Q: The target is the twitching motility protein PilT from Methylosinus.

Target sequence: MYLLDTNVVSELRRAKPHGAVLSWLQSVPDSSLRLSALTLGEIQAGVEKLRSRNREKAEEIENWADQIEQTFAVVPVDARIFRLHARWMHARPDHCYEDALIAATAKIHDLVVVTRNAKDFACYDIALLDPFTFSGGK

Starting binder sequence: MIKMSKEDLEALKSSLRSLLKELKQLKKEGKATNDAISAAQDRHLQKFLNSKPKFRSYPAYFLIVFQIVVLQFKDGDDNDDFPFLQ

Folding the sequences together gives this model.
Amino acid sequence: MYLLDTNVVSELRRAKPHGAVLSWLQSVPDSSLRLSALTLGEIQAGVEKLRSRNREKAEEIENWADQIEQTFAVVPVDARIFRLHARWMHARPDHCYEDALIAATAKIHDLVVVTRNAKDFACYDIALLDPFTFSGGK
Amino acid sequence: MIKMSKEDLEALKSSLRSLLKELKQLKKEGKATNDAISAAQDRHLQKFLNSKPKFRSYPAYFLIVFQIVVLQFKDGDDNDDFPFLQ
Repeated sequence: MYLLDTNVVSELRRAKPHGAVLSWLQSVPDSSLRLSALTLGEIQAGVEKLRSRNREKAEEIENWADQIEQTFAVVPVDARIFRLHARWMHARPDHCYEDALIAATAKIHDLVVVTRNAKDFACYDIALLDPFTFSGGK
Repeated sequence: MIKMSKEDLEALKSSLRSLLKELKQLKKEGKATNDAISAAQDRHLQKFLNSKPKFRSYPAYFLIVFQIVVLQFKDGDDNDDFPFLQ
């Protein structure tokens, strides 16, 4: 089963998403797709930053966030995930916070992290898939 | 994997063309608000999924397909042959 990172979810919001990402999404059953609660929080934070500059665009993105939350299965962050996250964050820079939380979510739920940035996850003991290199038909 | 016959693909394209027709009419009437566009998108998506029961368990892919059409329409691209579909 697959956990989409925030950058992959953002790709799916584009008018012209990368064809490999679309092909990958078509190749997997919806029952295998998961979003992190963190991803929805990151999207909402971006909406709030944009709201004062471009209210109509912010509302568009917020409506989209509502739709994906209703369509994808969202994995909550519980104590197991936060404790693993804290173990992995020990002696790491603060900018790792989000990726480490995604990785901890995937580890606890036995999920494959779907990401373009495999190097950002290489230090965690989790499975990765880059949908931007998906070729289909294999 | 979602498997689409030629008939399934044409039904999808027909649903997308119907959505575009409604979006163009909303724009012509000055009623193309975010809420009106989202409601139209949802109605056409649900109508397609209801007409094709085998796809009801794949709402994520089809949500993205219908959203691409809406976003391209907002960008001024109302191409009704949908080249992003295979």

Every structure and binding verdict here comes from computation rather than experiment.

How would you rate Y61→W + L71→M + D75→E as a modification to the binder?

A: Most likely beneficial, by the predictions, and this design becomes the parent sequence. All three changes lie in the binder's third helix. W61 keeps the tyrosine's contacts with target L25 and Q26, while also reaching L22 and hydrogen-bonding through its backbone to D30. M71 adds target E60 to the leucine's contact with A15, and E75, like the aspartate, only grazes A15. The binder's second helix also gains hydrogen bonds to target N63 and Q67. Wider coverage may explain the gain, but no single change can be credited.

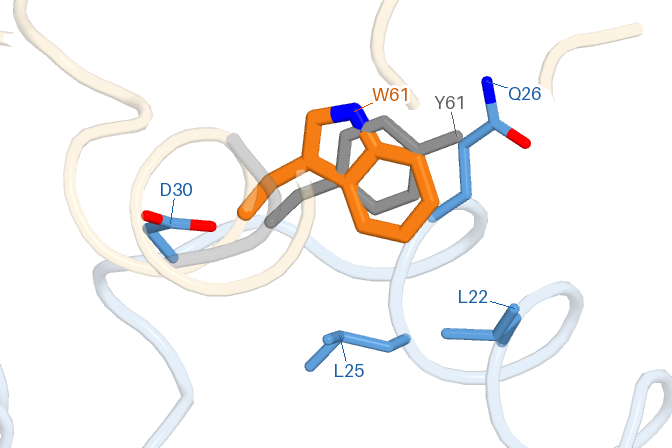
Y61→W beside target L22, L25, Q26 and D30, with the old side chain gray, the new one orange and target residues blue. In every panel, a dashed line is a polar contact in that particular model; the description keeps to bonds found in a majority of the models.

Q: Choose one label for Q41→S + A60→Y: beneficial, detrimental or neutral.

A: Detrimental, with a large predicted loss. In the second helix, the short S41 gives up the glutamine's hydrogen bond to target Q67. In the third, Y60 adds target L33 and T71 to the alanine's contacts with D30 and F72, but its binder neighbors P59 and W61 lose packing. The ring may crowd the site, though either change could be responsible.

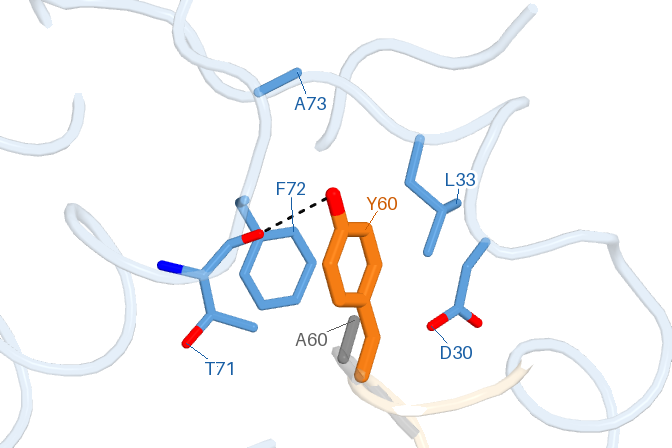
A60→Y among target D30, L33, T71, F72 and A73.

Q: Is binding preserved, improved or reduced following I64→K?

A: Sharply reduced in the prediction, which no longer places the binder with confidence. I64, in the third helix, rests against target L12 and L25. Burying a charge against those leucines is probably too costly.

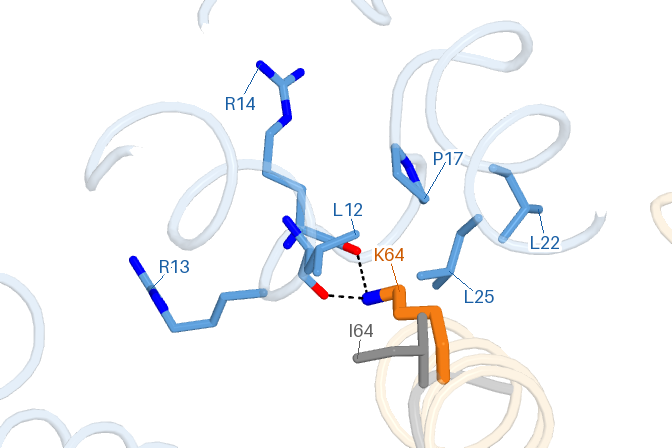
I64→K near target L12, R13, R14, P17, L22 and L25.

Q: Should D35→K be considered a downgrade from the parent sequence?

A: No, it is predicted to be a lateral move, and the parent stays. Binder D35, in the second helix, hydrogen-bonds to target N63, which lysine only brushes. That bond appears dispensable.

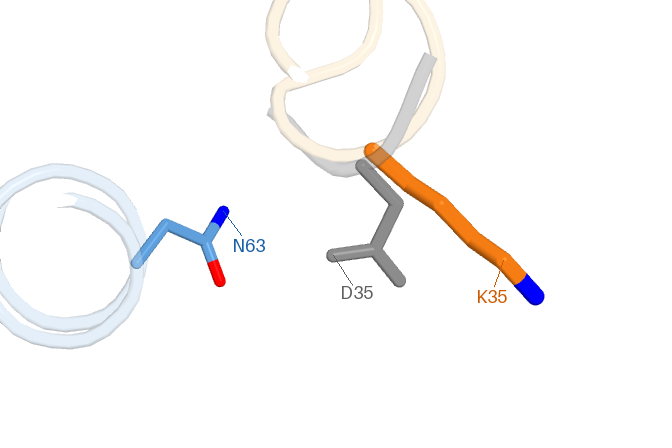
D35→K beside target N63.

Q: Rate I2→L as a modification to the binder.

A: Most likely neutral for predicted binding, so it is not kept. In the N-terminal loop, L2 packs against target Q26 and forms a backbone hydrogen bond with it, where isoleucine made only light contact. The closer fit brings no evident gain.

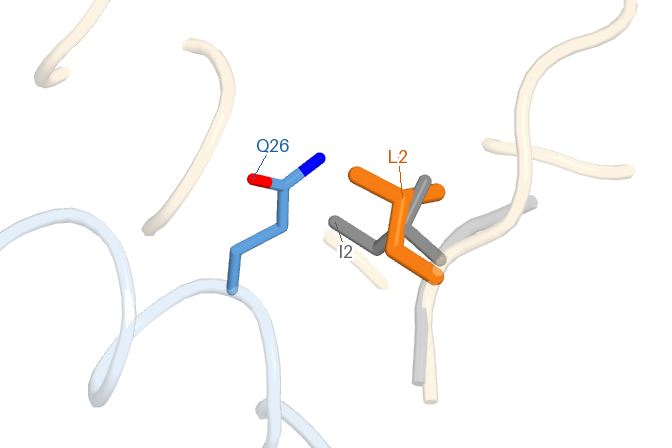
I2→L beside target Q26.

Q: Which label fits L63→F + Q67→E: beneficial, detrimental or neutral?

A: Detrimental, by a wide computed margin. In the third helix, F63 adds target W64 to the leucine's contacts with Q67, I68 and T71. Binder E67 lies against target W64, as the glutamine did. However, binder S38 and Q41 lose their hydrogen bonds to the target. The larger ring may displace the second helix, or the new charge may be poorly accommodated.

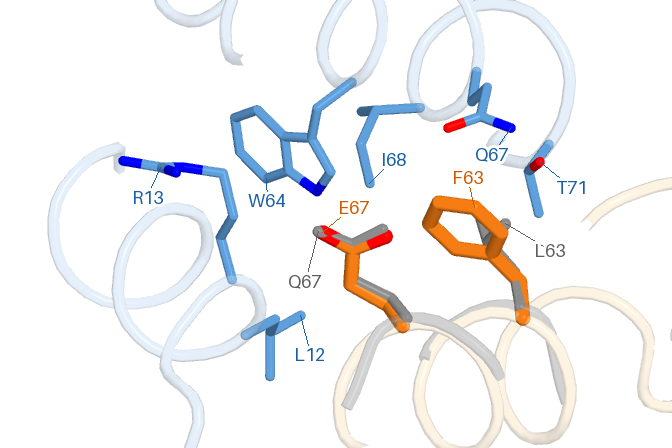
L63→F + Q67→E among target L12, R13, W64, Q67, I68 and T71.

Q: Does Q67→H preserve, improve or reduce binding?

A: It improves predicted binding and is carried into the parent sequence. Binder H67 keeps the glutamine's contact with target W64, and also packs against target R13 and hydrogen-bonds to its backbone. Histidine offers a flat ring and polar nitrogens together, which plausibly suits a site with both an aromatic side chain and an available backbone partner.

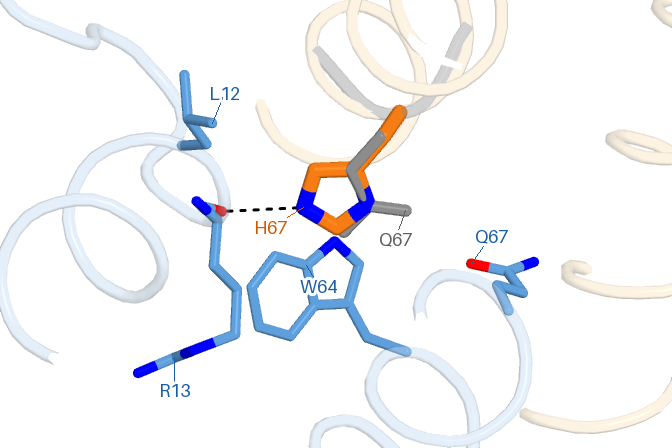
Q67→H near target L12, R13, W64 and Q67.

Q: Would Y58→F + L63→A + M71→E count as a downgrade?

A: Yes, a predicted downgrade. F58, in the loop before the third helix, shifts from target D30 to P29. A63 retains little of the leucine's packing on target Q67, I68 and T71. Binder E71 keeps target A15 but loses E60, whose like charge may repel it. Lost packing is a plausible cause, though the three effects are entangled.

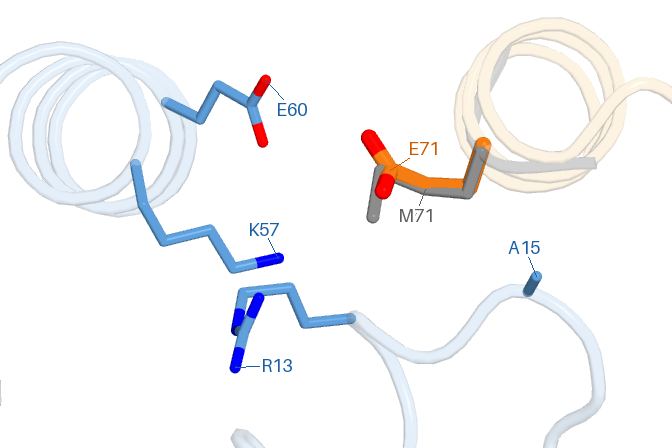
M71→E near target R13, A15, K57 and E60.

Q: How do you rate Y58→R + K74→P?

A: Most likely neutral in the models, so the parent stands. Where tyrosine simply lay against target D30, R58 adds a salt bridge to it and hydrogen bonds to the backbone of target L25, Q26 and V28. P74, late in the third helix, loses the lysine's salt bridge to target E60, while binder D77 gains one with target K16. Gains and losses may cancel.

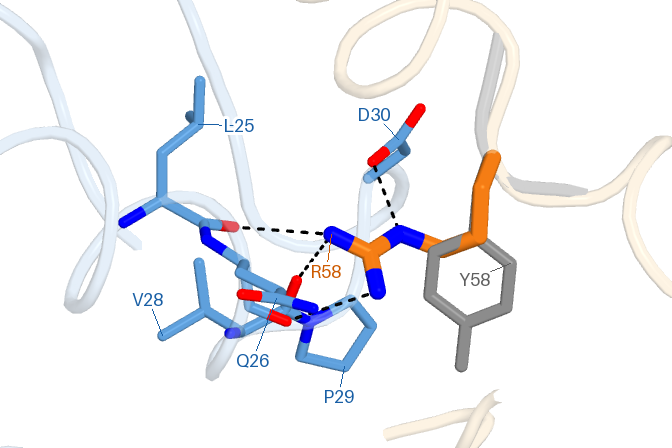
Y58→R beside target L25, Q26, V28, P29 and D30.

Q: Pick a label for D35→L + A60→G + L63→I: beneficial, detrimental or neutral.

A: Detrimental, as computed. L35 cannot hydrogen-bond to target N63. G60 keeps its backbone bond to target D30 but has no side chain to pack against D30 and F72, and I63 loses target I68. Binder S38 and Q41 lose their hydrogen bonds too. Since lysine was tolerated at binder position 35, thinner packing at 60 and 63 seems the likelier cause.

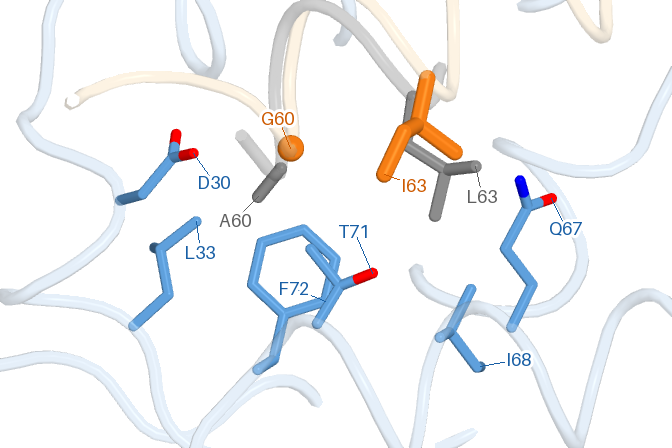
A60→G + L63→I among target D30, L33, Q67, I68, T71 and F72.

Q: After A60→N, is binding preserved, improved or reduced?

A: Preserved, in the prediction, and the parent keeps alanine. N60 retains the contacts with target D30 and F72 and adds a hydrogen bond to the D30 backbone, while binder P59 slips off D30. A modest polar side chain seems to fit without adding value.

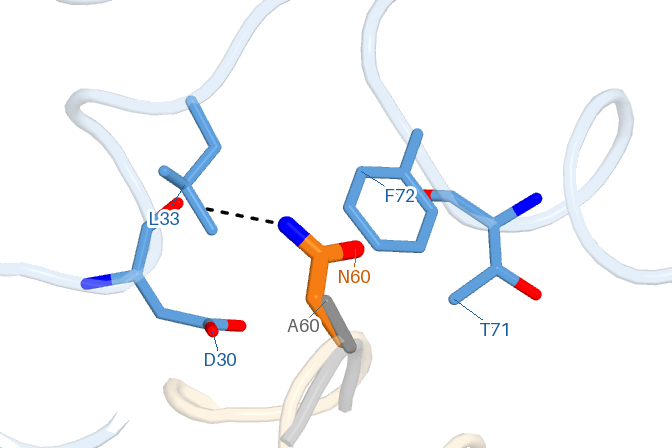
A60→N near target D30, L33, T71 and F72.

Q: Is L63→A on its own a downgrade from the parent sequence?

A: Yes, predicted binding falls. Alanine makes a backbone hydrogen bond to target Q67 but surrenders the leucine's packing on target Q67, I68 and T71. Binder Y58 and W61 also lose contacts with target D30. This isolates position 63 and suggests that leucine's nonpolar bulk helps seat the helix.

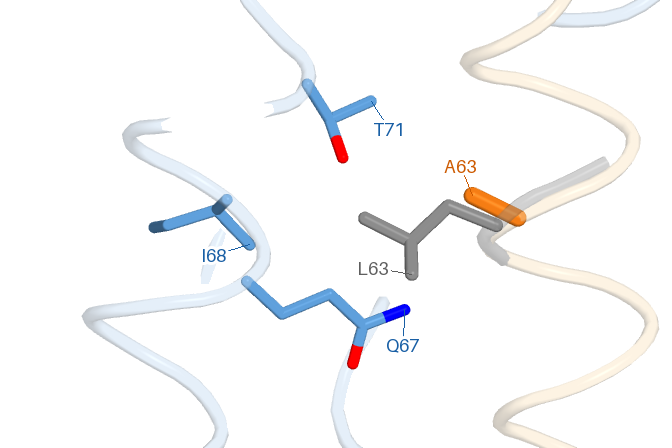
L63→A beside target Q67, I68 and T71.

Q: Give a rating for I2→V + A60→F.

A: Most likely harmful, according to the models. V2 keeps the backbone bond to target Q26 but loses the packing isoleucine has there in this parent. F60 reaches beyond the alanine's contact with target F72 to L12, L25, L33 and T71. The contacts alone do not explain the drop, though the ring may be too bulky.

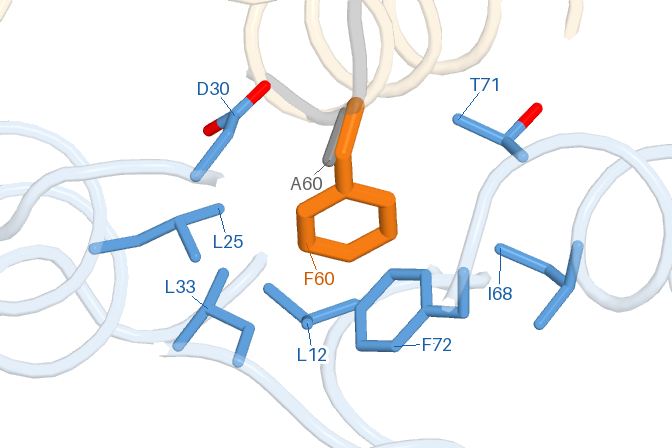
A60→F among target L12, L25, D30, L33, I68, T71 and F72.

Q: Is M1→E + M71→I best labelled beneficial, detrimental or neutral?

A: Detrimental, with a steep predicted fall. Binder E1, at the N-terminus, still touches target S27, and I71 still touches target A15 and E60. The losses lie elsewhere, as binder W61 parts from target L22 and D30, and binder D35 from target N63. Branched isoleucine may shift the helix, but the contacts do not identify the culprit.

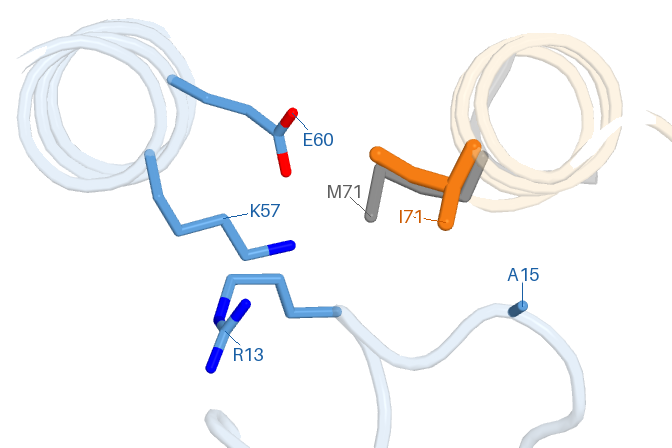
M71→I near target R13, A15, K57 and E60.

Q: Is binding preserved, improved or reduced with I2→L + P59→K?

A: Improved, by prediction, and both changes join the parent sequence. L2 contacts target Q26 just as isoleucine does. At the start of the third helix, K59 trades the proline's packing on target D30 and T71 for a backbone hydrogen bond to D30. Binder S57 also gains a backbone bond to D30, and Y58 settles against target V28 and P29, although binder W61 loses some contacts. I2→L was neutral in an earlier parent, so P59→K is the likelier contributor, perhaps because it supplies the backbone NH that proline lacks.

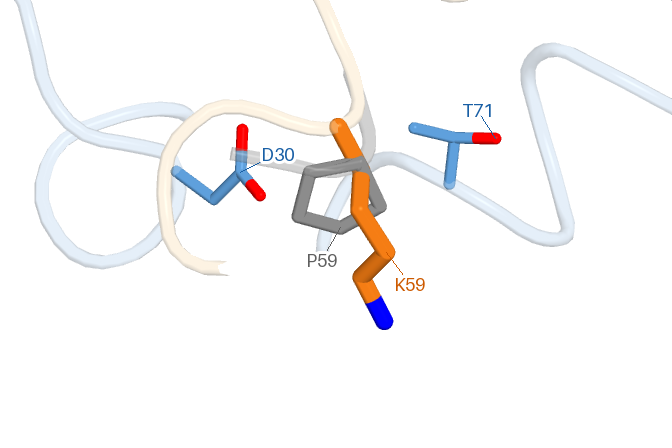
P59→K beside target D30 and T71.

Q: Should A60→L + W61→S + I64→L be seen as a downgrade?

A: Yes, a large one in the predictions. L60 keeps target F72 and adds L25 and T71. But S61 loses the tryptophan's hydrogen bond to the backbone of target L22 and most of its packing on L25 and Q26, while L64 keeps target L12 and loses L25. Together they probably spoil the fit over the target's leucine patch.

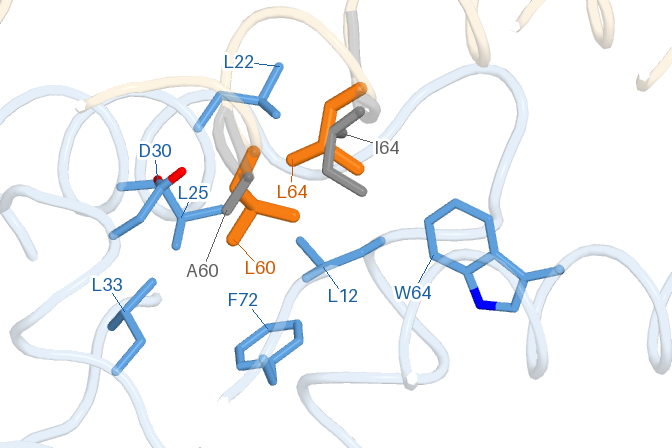
A60→L + I64→L among target L12, L22, L25, D30, L33, W64 and F72.

Q: How does L2→M + Q41→R + K59→R rate?

A: Most likely neutral, as modelled, and the parent is unchanged. M2 still lies against target Q26 but without the backbone bond, and R41 gives up the hydrogen bond to target Q67. R59 keeps the backbone bond to target D30 and adds contact with T71. This fits the idea that the backbone matters most at binder position 59.

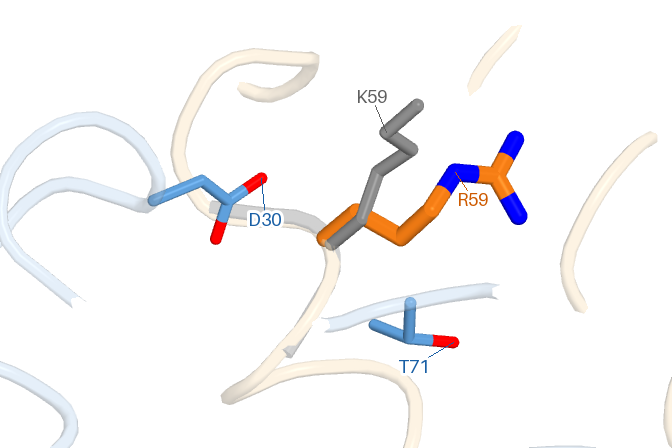
K59→R beside target D30 and T71.

Q: Choose beneficial, detrimental or neutral for N34→R + W61→S + I68→Y.

A: Strongly detrimental, by prediction. In the second helix, R34 gains a salt bridge with target E59 but loses the asparagine's contact with E60 and hydrogen bond to the E56 backbone. Binder D35, S38 and Q41 lose their hydrogen bonds as well. S61 touches target L25 and Q26 but drops the bond to L22. In the third helix, Y68 keeps target P17 and swaps L22 for K16. Both designs with S61 fare badly, which suggests the tryptophan matters, though neither isolates it.

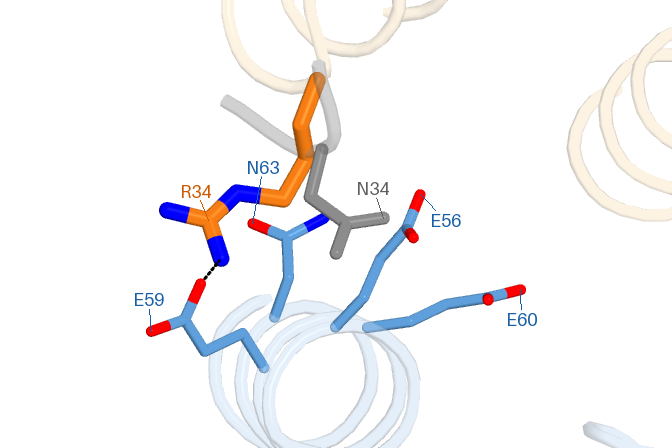
N34→R near target E56, E59, E60 and N63.

Q: Would R56→K + Q86→R be a downgrade from the parent sequence?

A: No, essentially a lateral move in the predictions, and neither change is kept. Binder loop residue 56 only skims target D30 as either arginine or lysine, and the C-terminal residue 86 makes no lasting contact in either form. Both seem too peripheral to matter.

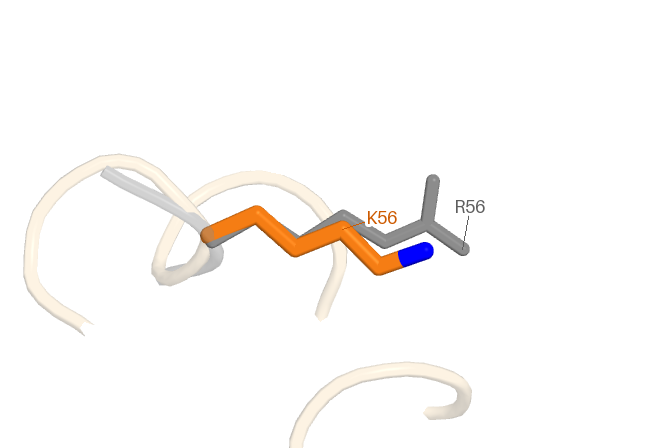
R56→K, with no target residue close enough to be drawn.

Q: Which design is best overall?

A: The one carrying I2→L + P59→K + Y61→W + Q67→H + L71→M + D75→E. It is predicted to bind far better than the starting binder, with a confidently modelled interface.

Final binder sequence: MLKMSKEDLEALKSSLRSLLKELKQLKKEGKATNDAISAAQDRHLQKFLNSKPKFRSYKAWFLIVFHIVVMQFKEGDDNDDFPFLQ

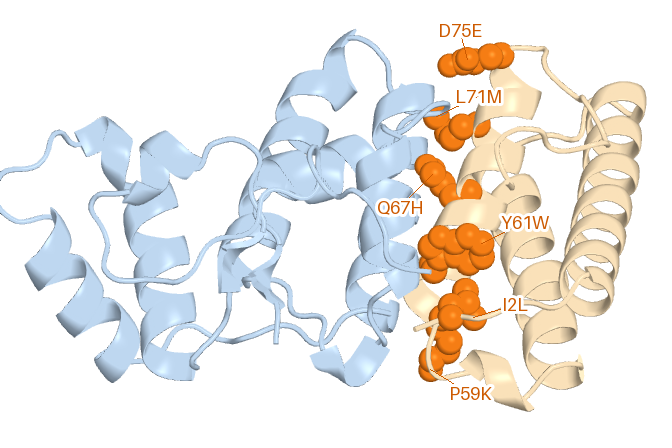
The whole final complex, with the target pale blue, the binder pale orange and side chains that differ from the start as orange spheres.

Q: What does this target want from a binder?

A: The predictions favor a helix that lays nonpolar side chains across target L12, P17, L22 and L25, here through binder W61, I64 and I68, with binder L63 against target Q67 and T71. They favor histidine at binder position 67, against target R13 and W64, and a compact residue such as alanine or asparagine at 60, beside target F72. Binder residues 57 to 60 should offer backbone hydrogen bonds to target D30, with lysine or arginine at 59. Methionine at binder position 71, spanning target A15 and E60, is the safest choice seen. The second helix adds polar contacts, of which those from binder D35 and Q41 appear replaceable.

The clearest things to avoid are lysine at binder position 64 and alanine at 63. Designs with glycine or a bulky residue at 60, serine at 61, or glutamate or isoleucine at 71 also have poorer predicted binding, though always alongside other changes.